# Tuning an antibody Fv against DNA damage-inducible protein I

An arginine in a short helix of the target, DNA damage-inducible protein I, stood out at this site, met by loops from both antibody chains. Every structure and change in binding described here was predicted, not measured.

Target: MFVELIYDKRNFAGLPGARETILNELTKRMQRIFPEAEVRVKPMMTLPAINTDASKHEKELISRTVQEMFEEADMWLTEE

Starting Fv: VH: EVTLKESGPALVKPTQTLTLTCTFSGFSHALKIMTVGWIRQPPGKALEWLANIHGNDDKFYNPSLKNRLTISKDTSKNQVVLTMTNMDPVDTATYYCARVFLGRFNVWGQGTMVTVSS VL: DIQMTQSPSSLSASVGDRVTITCLASEDISKYLAWYQQKPGKAPKLLIYAAELLESGVPSRFSGSGSGTDYTLTISSLQPEDFATYYCQQMYNDHATFGGGTKVEIK

Co-folded model of the target and the binder:
């Protein structure tokens, strides 16, 4: 299984190191539900998308996990 | 968790400018990492998208209304502001702000009714 | 800009009926399509995103399908709480467009 998050870099322009930070957090959250998942992130100037070979039910879980991750951004997206 | 609330006048006279504010609560980085949209709905009619603003301040407008709309944000107040000029009675509607995530409006405010009349 | 043609504009149905609502996009939107339910006096509620994925907490009797320009929302067995207005919405090109809505009424 692979999970690739295409994220909209327009929403992270003021946050240096955002790609690596997003990758690290997404990898942690994905490995809790799919321990063997290969996780990738791709910054683009487009609306975000999730590319995966997962089944429909697995895609729904992946999407919910990604949504929760960004709703909890204060816990992992700190620049101090 | 992110929540949204619209605020602004309930009544506007024709030709006046409407200013609506969407206030966010939930976390400190909300407007830097979030796309926010405005949608309206005239009574008994369909939903109509007005504008989106991205975390980097890129802005997109409904082409039929572009000359009348301005969207902006104030990250220090966790607010997004919509301004609509030259209001007319046909602009009477409920106005919503909403969070955009993965091409959808996944969190909506409760809406605010704006009536345009003399 | 991308036009969304939603049909029917209204329908009457009974509890237990299978209901099908369609949206036609004026160009390929690559499954960047969402479905919303709206009850009177309330904000819309997201049901389906990415054309086919079920939002958390939405009953499994709701399903979405389609690709390219043609998209369908199906309610497999209509329940009393499903009498509402339904909208499709695309956001393929950083602009959003809603369909005209489908009002589902008690027969």
């Amino acid at each position: 299984m692979f999970v690739e998050l295409i994220y909209d870099k327009r929403n992270f322009a003021g946050l240096p190191g955002a790609r690596e930070t997003i990758l690290n957090e997404l990898t942690k959250r994905m490995q809790r539900i799919f321990p063997e998942a290969e996780v990738r992130v791709k910054p683009m100037m487009t609306l975000p998308a999730i590319n995966t070979d997962a089944s429909k039910h697995e895609k729904e879980l992946i999407s919910r996990t990604v949504q929760e991750m960004f709703e909890e951004a204060d816990m992992w997206l700190t620049e101090e | 968790e992110v929540t949204l609330k619209e605020s602004g006048p309930a009544l506007v006279k024709p030709t006046q400018t409407l200013t609506l504010t969407c206030t966010f609560s939930g976390f400190s980085h909300a407007l830097k990492i979030m796309t926010v949209g405005w949608i309206r709905q005239p009574p008994g009619k369909a939903l109509e998208w007005l504008a989106n603003i991205h975390g980097n301040d890129d802005k997109f407008y409904n082409p039929s209304l572009k000359n009348r709309l301005t969207i902006s944000k104030d990250t220090s107040k966790n607010q997004v502001v919509l301004t609509m000029t030259n209001m007319d009675p046909v602009d009477t509607a409920t106005y919503y702000c909403a969070r955009v995530f993965l091409g959808r409006f996944n969190v909506w405010g409760q809406g605010t009714m704006v009536t345009v009349s003399s | 800009d991308i036009q969304m043609t939603q049909s029917p504009s209204s329908l009457s149905a009974s509890v237990g009926d299978r209901v099908t609502i369609t949206c036609l996009a004026s160009e390929d939107i690559s499954k960047y399509l969402a479905w919303y339910q709206q009850k009177p006096g309330k904000a819309p509620k997201l049901l389906i995103y990415a054309a086919e994925l079920l939002e958390s907490g939405v009953p499994s009797r709701f399903s979405g399908s389609g690709s390219g320009t043609d998209y369908t929302l199906t309610i497999s067995s209509l329940q009393p709480e499903d009498f509402a207005t339904y909208y499709c919405q695309q956001m393929y090109n950083d602009h959003a467009t809603f369909g005209g809505g489908t009002k589902v009424e008690i027969k």

Numbering runs sequentially along each chain. Binder residues carry VH or VL, and all others belong to the target.

## 1. VH S28R

VH Ser28, in CDR-H1, hydrogen-bonded to target Asp74 through backbone and side chain. S28R versus the parent sequence: predicted to be about equivalent. Arginine kept only the backbone bond and formed no salt bridge, while VH His29 lost its bond to Asp74. Serine stayed.

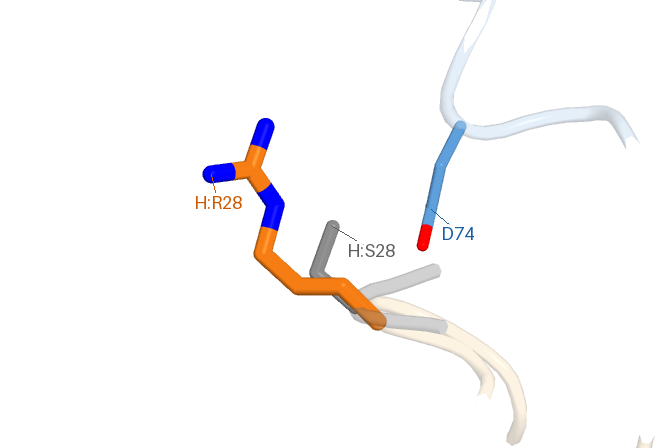
VH S28R beside target Asp74, with the old side chain gray, the new one orange and the target blue. These views use one predicted model apiece and draw its polar contacts as dashes; the text goes by what most predictions agree on, which may be fewer bonds.

## 2. VH H54Y

VH His54, in CDR-H2, lay against target Arg10. The H54Y form performed better than the parent sequence in prediction and was kept. Tyrosine reached Asp8 as well as Arg10, probably because its longer side chain covered more surface.

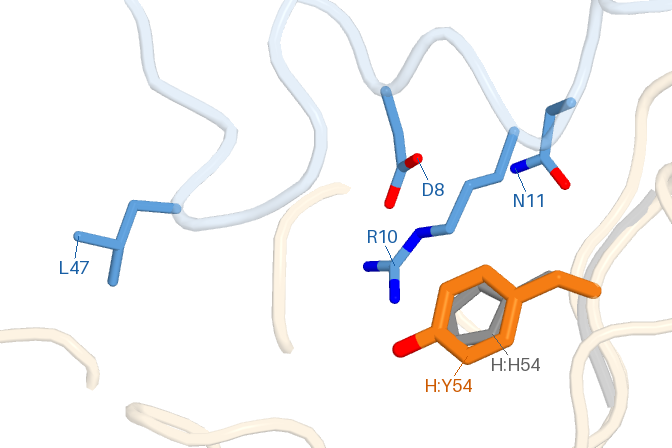
VH H54Y with target Asp8, Arg10, Asn11 and Leu47.

## 3. VH I33H + VH L102M

VH Ile33 (CDR-H1) touched target Phe12 and Leu77, and VH Leu102 (CDR-H3) touched Pro48 and Ile50. With both changes, the Fv was expected to bind more strongly, and both were carried forward. Histidine retained Leu77 and hydrogen-bonded to the Asn11 backbone, while flexible methionine settled against Leu5, Pro48 and Ala49. Either could have supplied the gain.

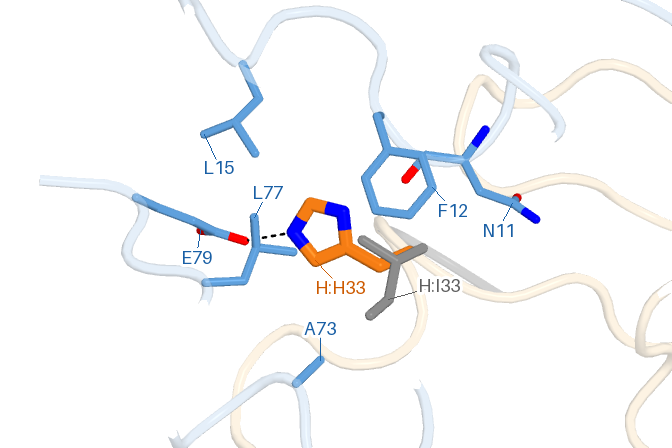
VH I33H among target Asn11, Phe12, Leu15 and Leu77.

## 4. VH K32Y + VH T35N

In CDR-H1, VH Lys32 grazed target Asn11 and VH Thr35 hydrogen-bonded to it. In this variant, modelled binding was far weaker than in the parent sequence, which was retained. No reliable pose emerged, so a disturbed bond to Asn11 was only a possible cause.

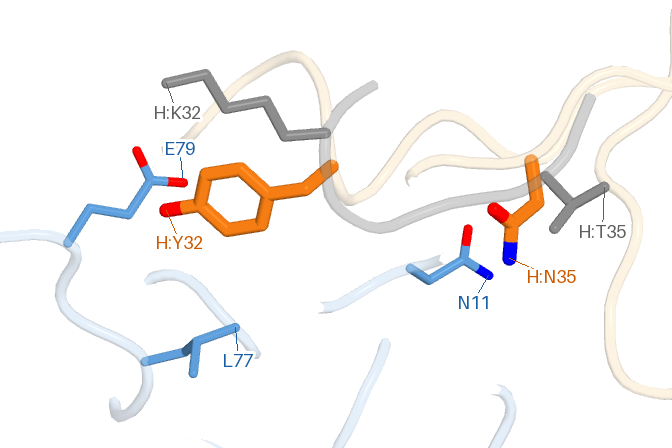
VH K32Y + VH T35N laid onto the parent pose, near target Asn11, Leu77 and Glu79.

## 5. VH S28K + VL E55Q

VH Ser28 by now had no stable contact, and VL Glu55 (CDR-L2) only brushed target Gln67. This pair versus the parent sequence: predicted to be far weaker, and discarded. Lysine found no steady partner, and glutamine skimmed Gln67 and Glu71. Hydrogen bonds from VH Arg104 to Gln67 and from VL Tyr32 to the Pro48 backbone disappeared, suggesting an indirect effect.

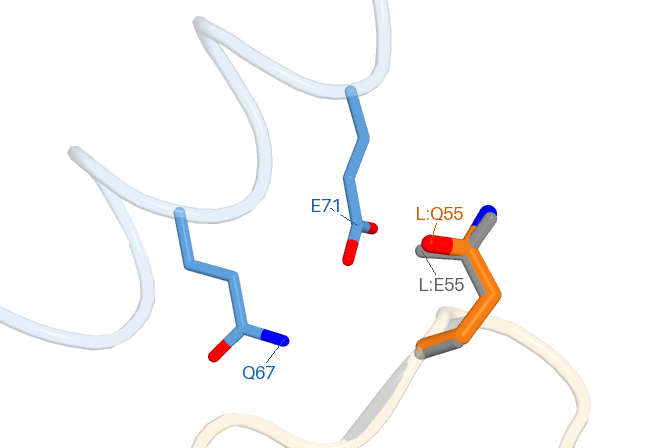
VL E55Q near target Gln67 and Glu71, with the parent laid onto the new pose.

## 6. VH R104Y

VH Arg104, in CDR-H3, hydrogen-bonded to target Gln67. The R104Y form was computed to perform far worse than the parent sequence, so arginine stayed. Tyrosine made no lasting contact, and VL Tyr32 again lost its bond to Pro48. A rigid ring probably could not reproduce arginine's flexible reach.

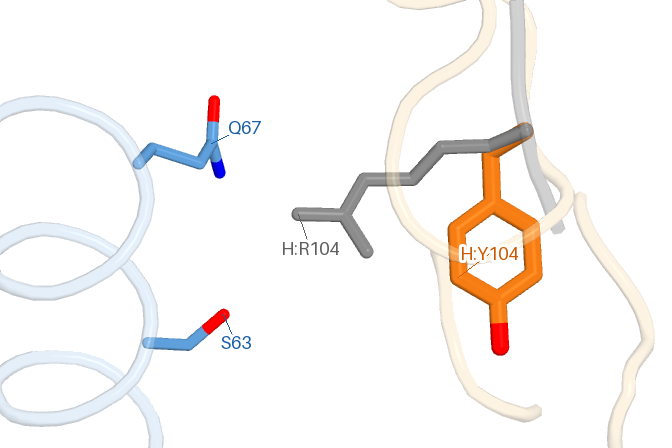
VH R104Y with target Ser63 and Gln67.

## 7. VH T35S + VL L54K

VH Thr35 hydrogen-bonded to target Asn11, and the backbone of VL Leu54 (CDR-L2) to Glu60. So changed, the Fv was expected to bind far less strongly, and the pair was dropped. Although serine preserved a hydroxyl, the complex could not be modelled with confidence, leaving the cause unresolved.

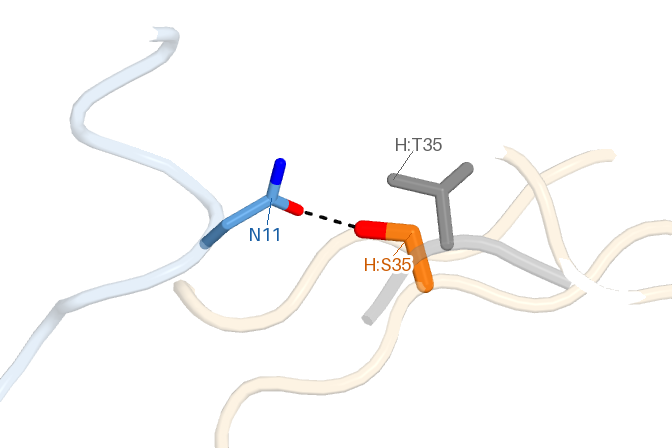
VH T35S beside target Asn11.

## 8. VH G55Q + VH F101R

The backbone of VH Gly55 (CDR-H2) bonded to target Asn11, while VH Phe101 (CDR-H3) rested on Val66, Gln67 and Phe70. In this variant, predicted binding was far weaker than in the parent sequence, and neither change survived. There was no trustworthy pose. Glutamine may have crowded the loop, or arginine's charge may have suited the largely nonpolar patch poorly.

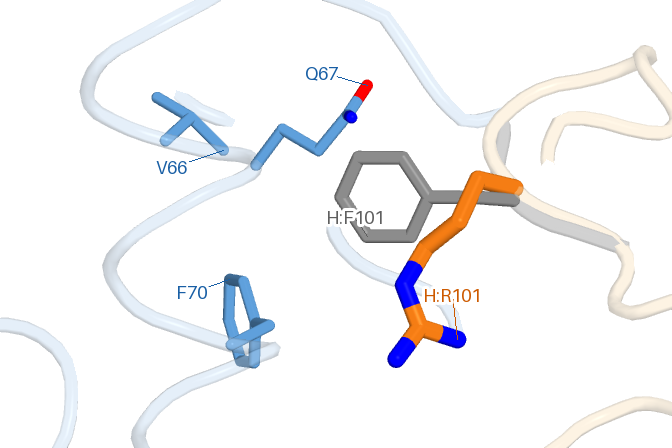
VH F101R laid onto the parent pose, by target Val66, Gln67 and Phe70.

## 9. VH F101N + VL D94T

VH Phe101 covered that same helical patch, and VL Asp94 (CDR-L3) formed a salt bridge with target Arg10. These changes versus the parent sequence: far weaker in prediction, and set aside. The pose was uncertain, and losing either the ring or the charge could have been responsible.

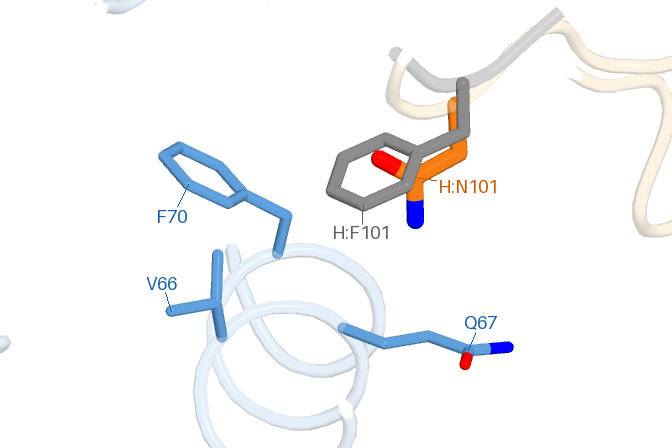
VH F101N with target Val66, Gln67 and Phe70.

## 10. VH S28K + VH H29S

VH Ser28 lacked a steady partner, and VH His29 scarcely reached target Glu79. The S28K + H29S form was predicted to perform better and became the parent sequence. Lysine made backbone-to-backbone hydrogen bonds with Glu71, Ala73 and Asp74 and leaned on Glu72. Serine bonded to the Phe70 backbone, and the VH Ala30 backbone to Asp74. Since the same lysine had made no stable contact in variant 5, a reseated loop seemed a likelier explanation than charge alone.

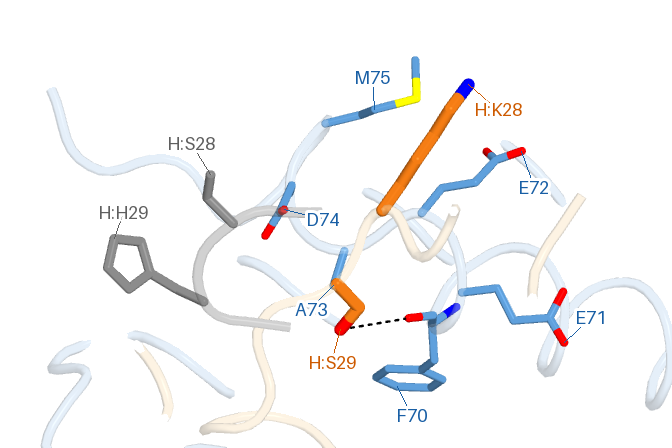
VH S28K + VH H29S along target Phe70 to Met75, with the parent laid onto the new pose.

## 11. VH H33I

VH His33 bonded to the target's Asn11 backbone and nestled against Phe12, Leu15 and Leu77. With isoleucine restored, the Fv was expected to bind far less strongly, so histidine stayed. Isoleucine touched only Phe12 and Leu77, and CDR-H1 backbone bonds to Ala73 and Asp74 vanished. Histidine's ability to both pack and hydrogen-bond apparently helped seat the loop.

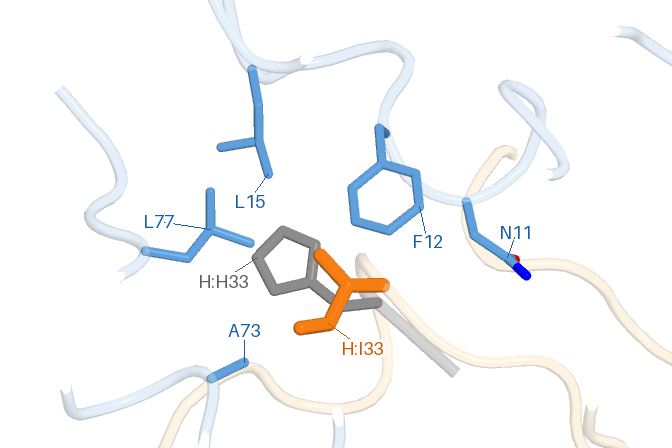
VH H33I among target Asn11, Phe12, Leu15, Ala73 and Leu77.

## 12. VH F101S

The ring of VH Phe101 lay across target Val66, Gln67 and Phe70. In the F101S variant, computed binding was far weaker than in the parent sequence, and phenylalanine remained. Serine merely grazed Gln67, and neighbouring VH Met102 lost Leu5 and Ala49. This single change suggested that the patch needed a large nonpolar partner.

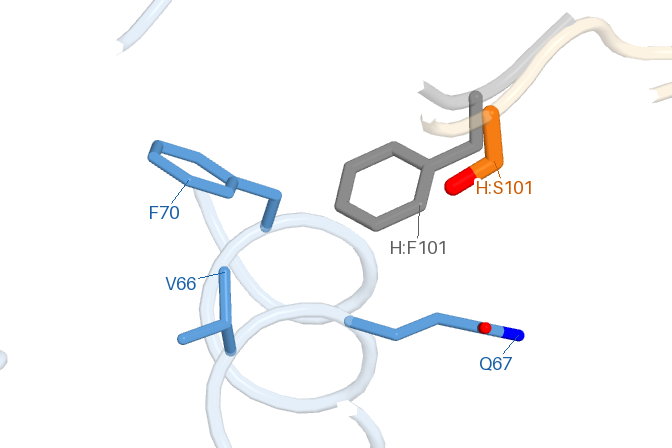
VH F101S facing target Val66, Gln67 and Phe70.

## 13. VH R99Y + VH R104T

In CDR-H3, VH Arg99 formed a salt bridge with target Glu71, and VH Arg104 bonded to Gln67. This pair versus the parent sequence: predicted to be weaker, and not adopted. Tyrosine lay against Glu71, while threonine held no contact. New packing on Glu71, also from VH Val2 and VH Phe27, seemingly did not repay the lost polar bonds.

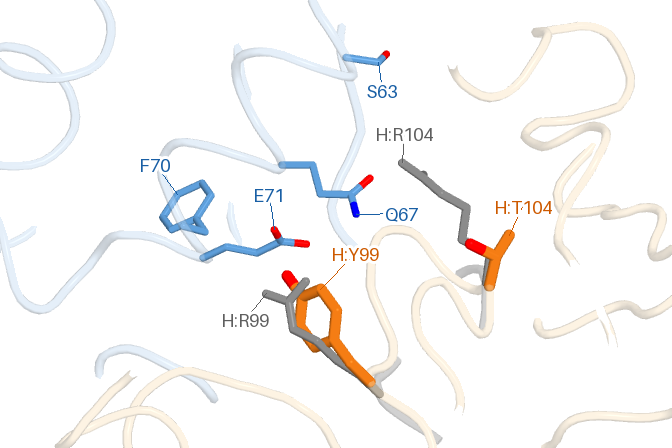
VH R99Y + VH R104T with target Ser63, Gln67, Phe70 and Glu71.

## 14. VH R99H + VL Y32R

VH Arg99 paired with target Glu71, while VL Tyr32 (CDR-L1) pressed against Leu47 and Pro48 and bonded to their backbone. This form performed worse in prediction than the parent sequence, which stood. Neither new residue engaged the target steadily. Histidine was probably too short and too weakly charged for the bridge, and arginine lacked tyrosine's ring.

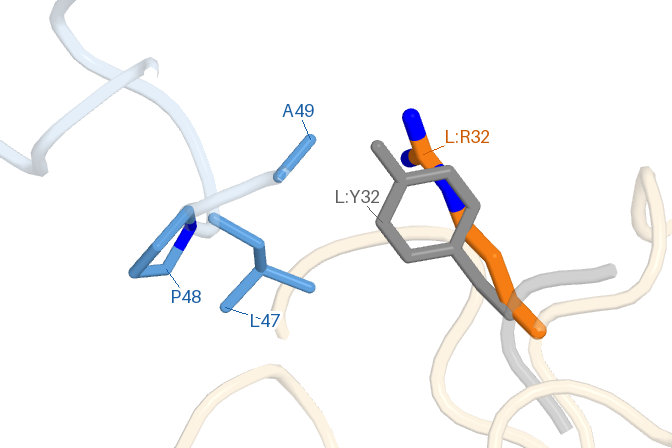
VL Y32R beside target Leu47, Pro48 and Ala49.

## 15. VH F101A + VL E55D

VH Phe101 sat on target Val66, Gln67 and Phe70, with VL Glu55 at the edge of Gln67. With both shortened, the Fv was expected to bind far less strongly, and the variant was dropped. Neither replacement kept a stable contact. Given variant 12, the missing ring could have explained the drop, though the aspartate's share was unknown.

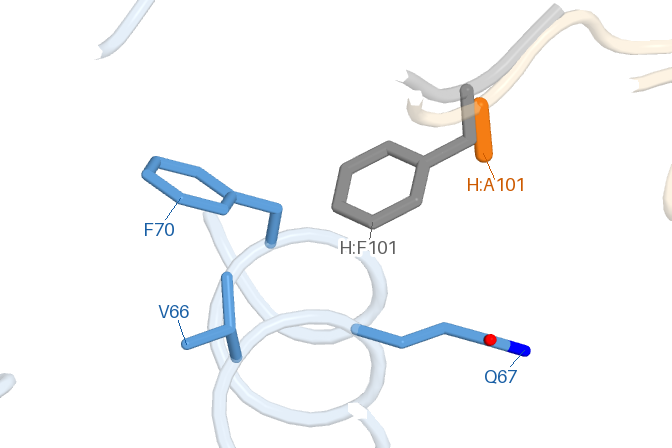
VH F101A opposite target Val66, Gln67 and Phe70.

## The resulting design and the target's preferences

The best design was variant 10, carrying VH S28K + H29S + I33H + H54Y + L102M with VL unchanged. It was predicted to bind far better than the start, with a confidently modelled interface.

Final Fv: VH: EVTLKESGPALVKPTQTLTLTCTFSGFKSALKHMTVGWIRQPPGKALEWLANIYGNDDKFYNPSLKNRLTISKDTSKNQVVLTMTNMDPVDTATYYCARVFMGRFNVWGQGTMVTVSS VL: DIQMTQSPSSLSASVGDRVTITCLASEDISKYLAWYQQKPGKAPKLLIYAAELLESGVPSRFSGSGSGTDYTLTISSLQPEDFATYYCQQMYNDHATFGGGTKVEIK

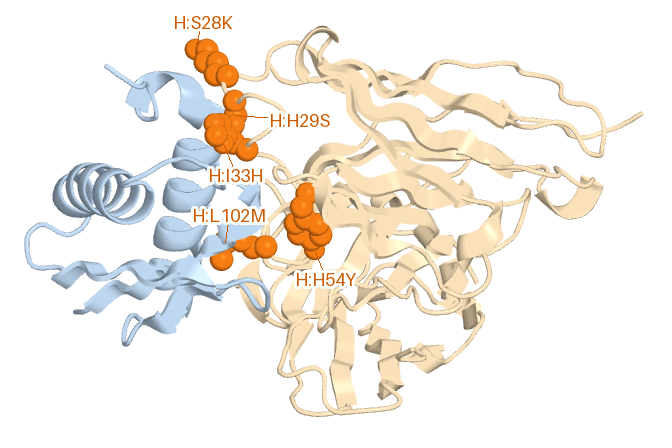
The whole final complex, target pale blue and binder pale orange, with side chains that differ from the start as orange spheres.

The predictions favored a large nonpolar ring at VH 101 against target Val66, Gln67 and Phe70, histidine at VH 33 by Asn11 and Phe12, tyrosine at VH 54 over Asp8 and Arg10, and arginine at VH 104 reaching Gln67. Single changes supported each of these.

Paired changes gave less direct support to VH Lys28 and VH Ser29 along the target backbone from Phe70 to Asp74, VH Met102 and VL Tyr32 around Pro48, and salt bridges from VH Arg99 to Glu71 and VL Asp94 to Arg10. The predictions argued against small or polar residues at VH 101 and against replacing the CDR-H3 arginines. More tentatively, they favored leaving VH Thr35 and VH Gly55 in place, both hydrogen-bonded to Asn11.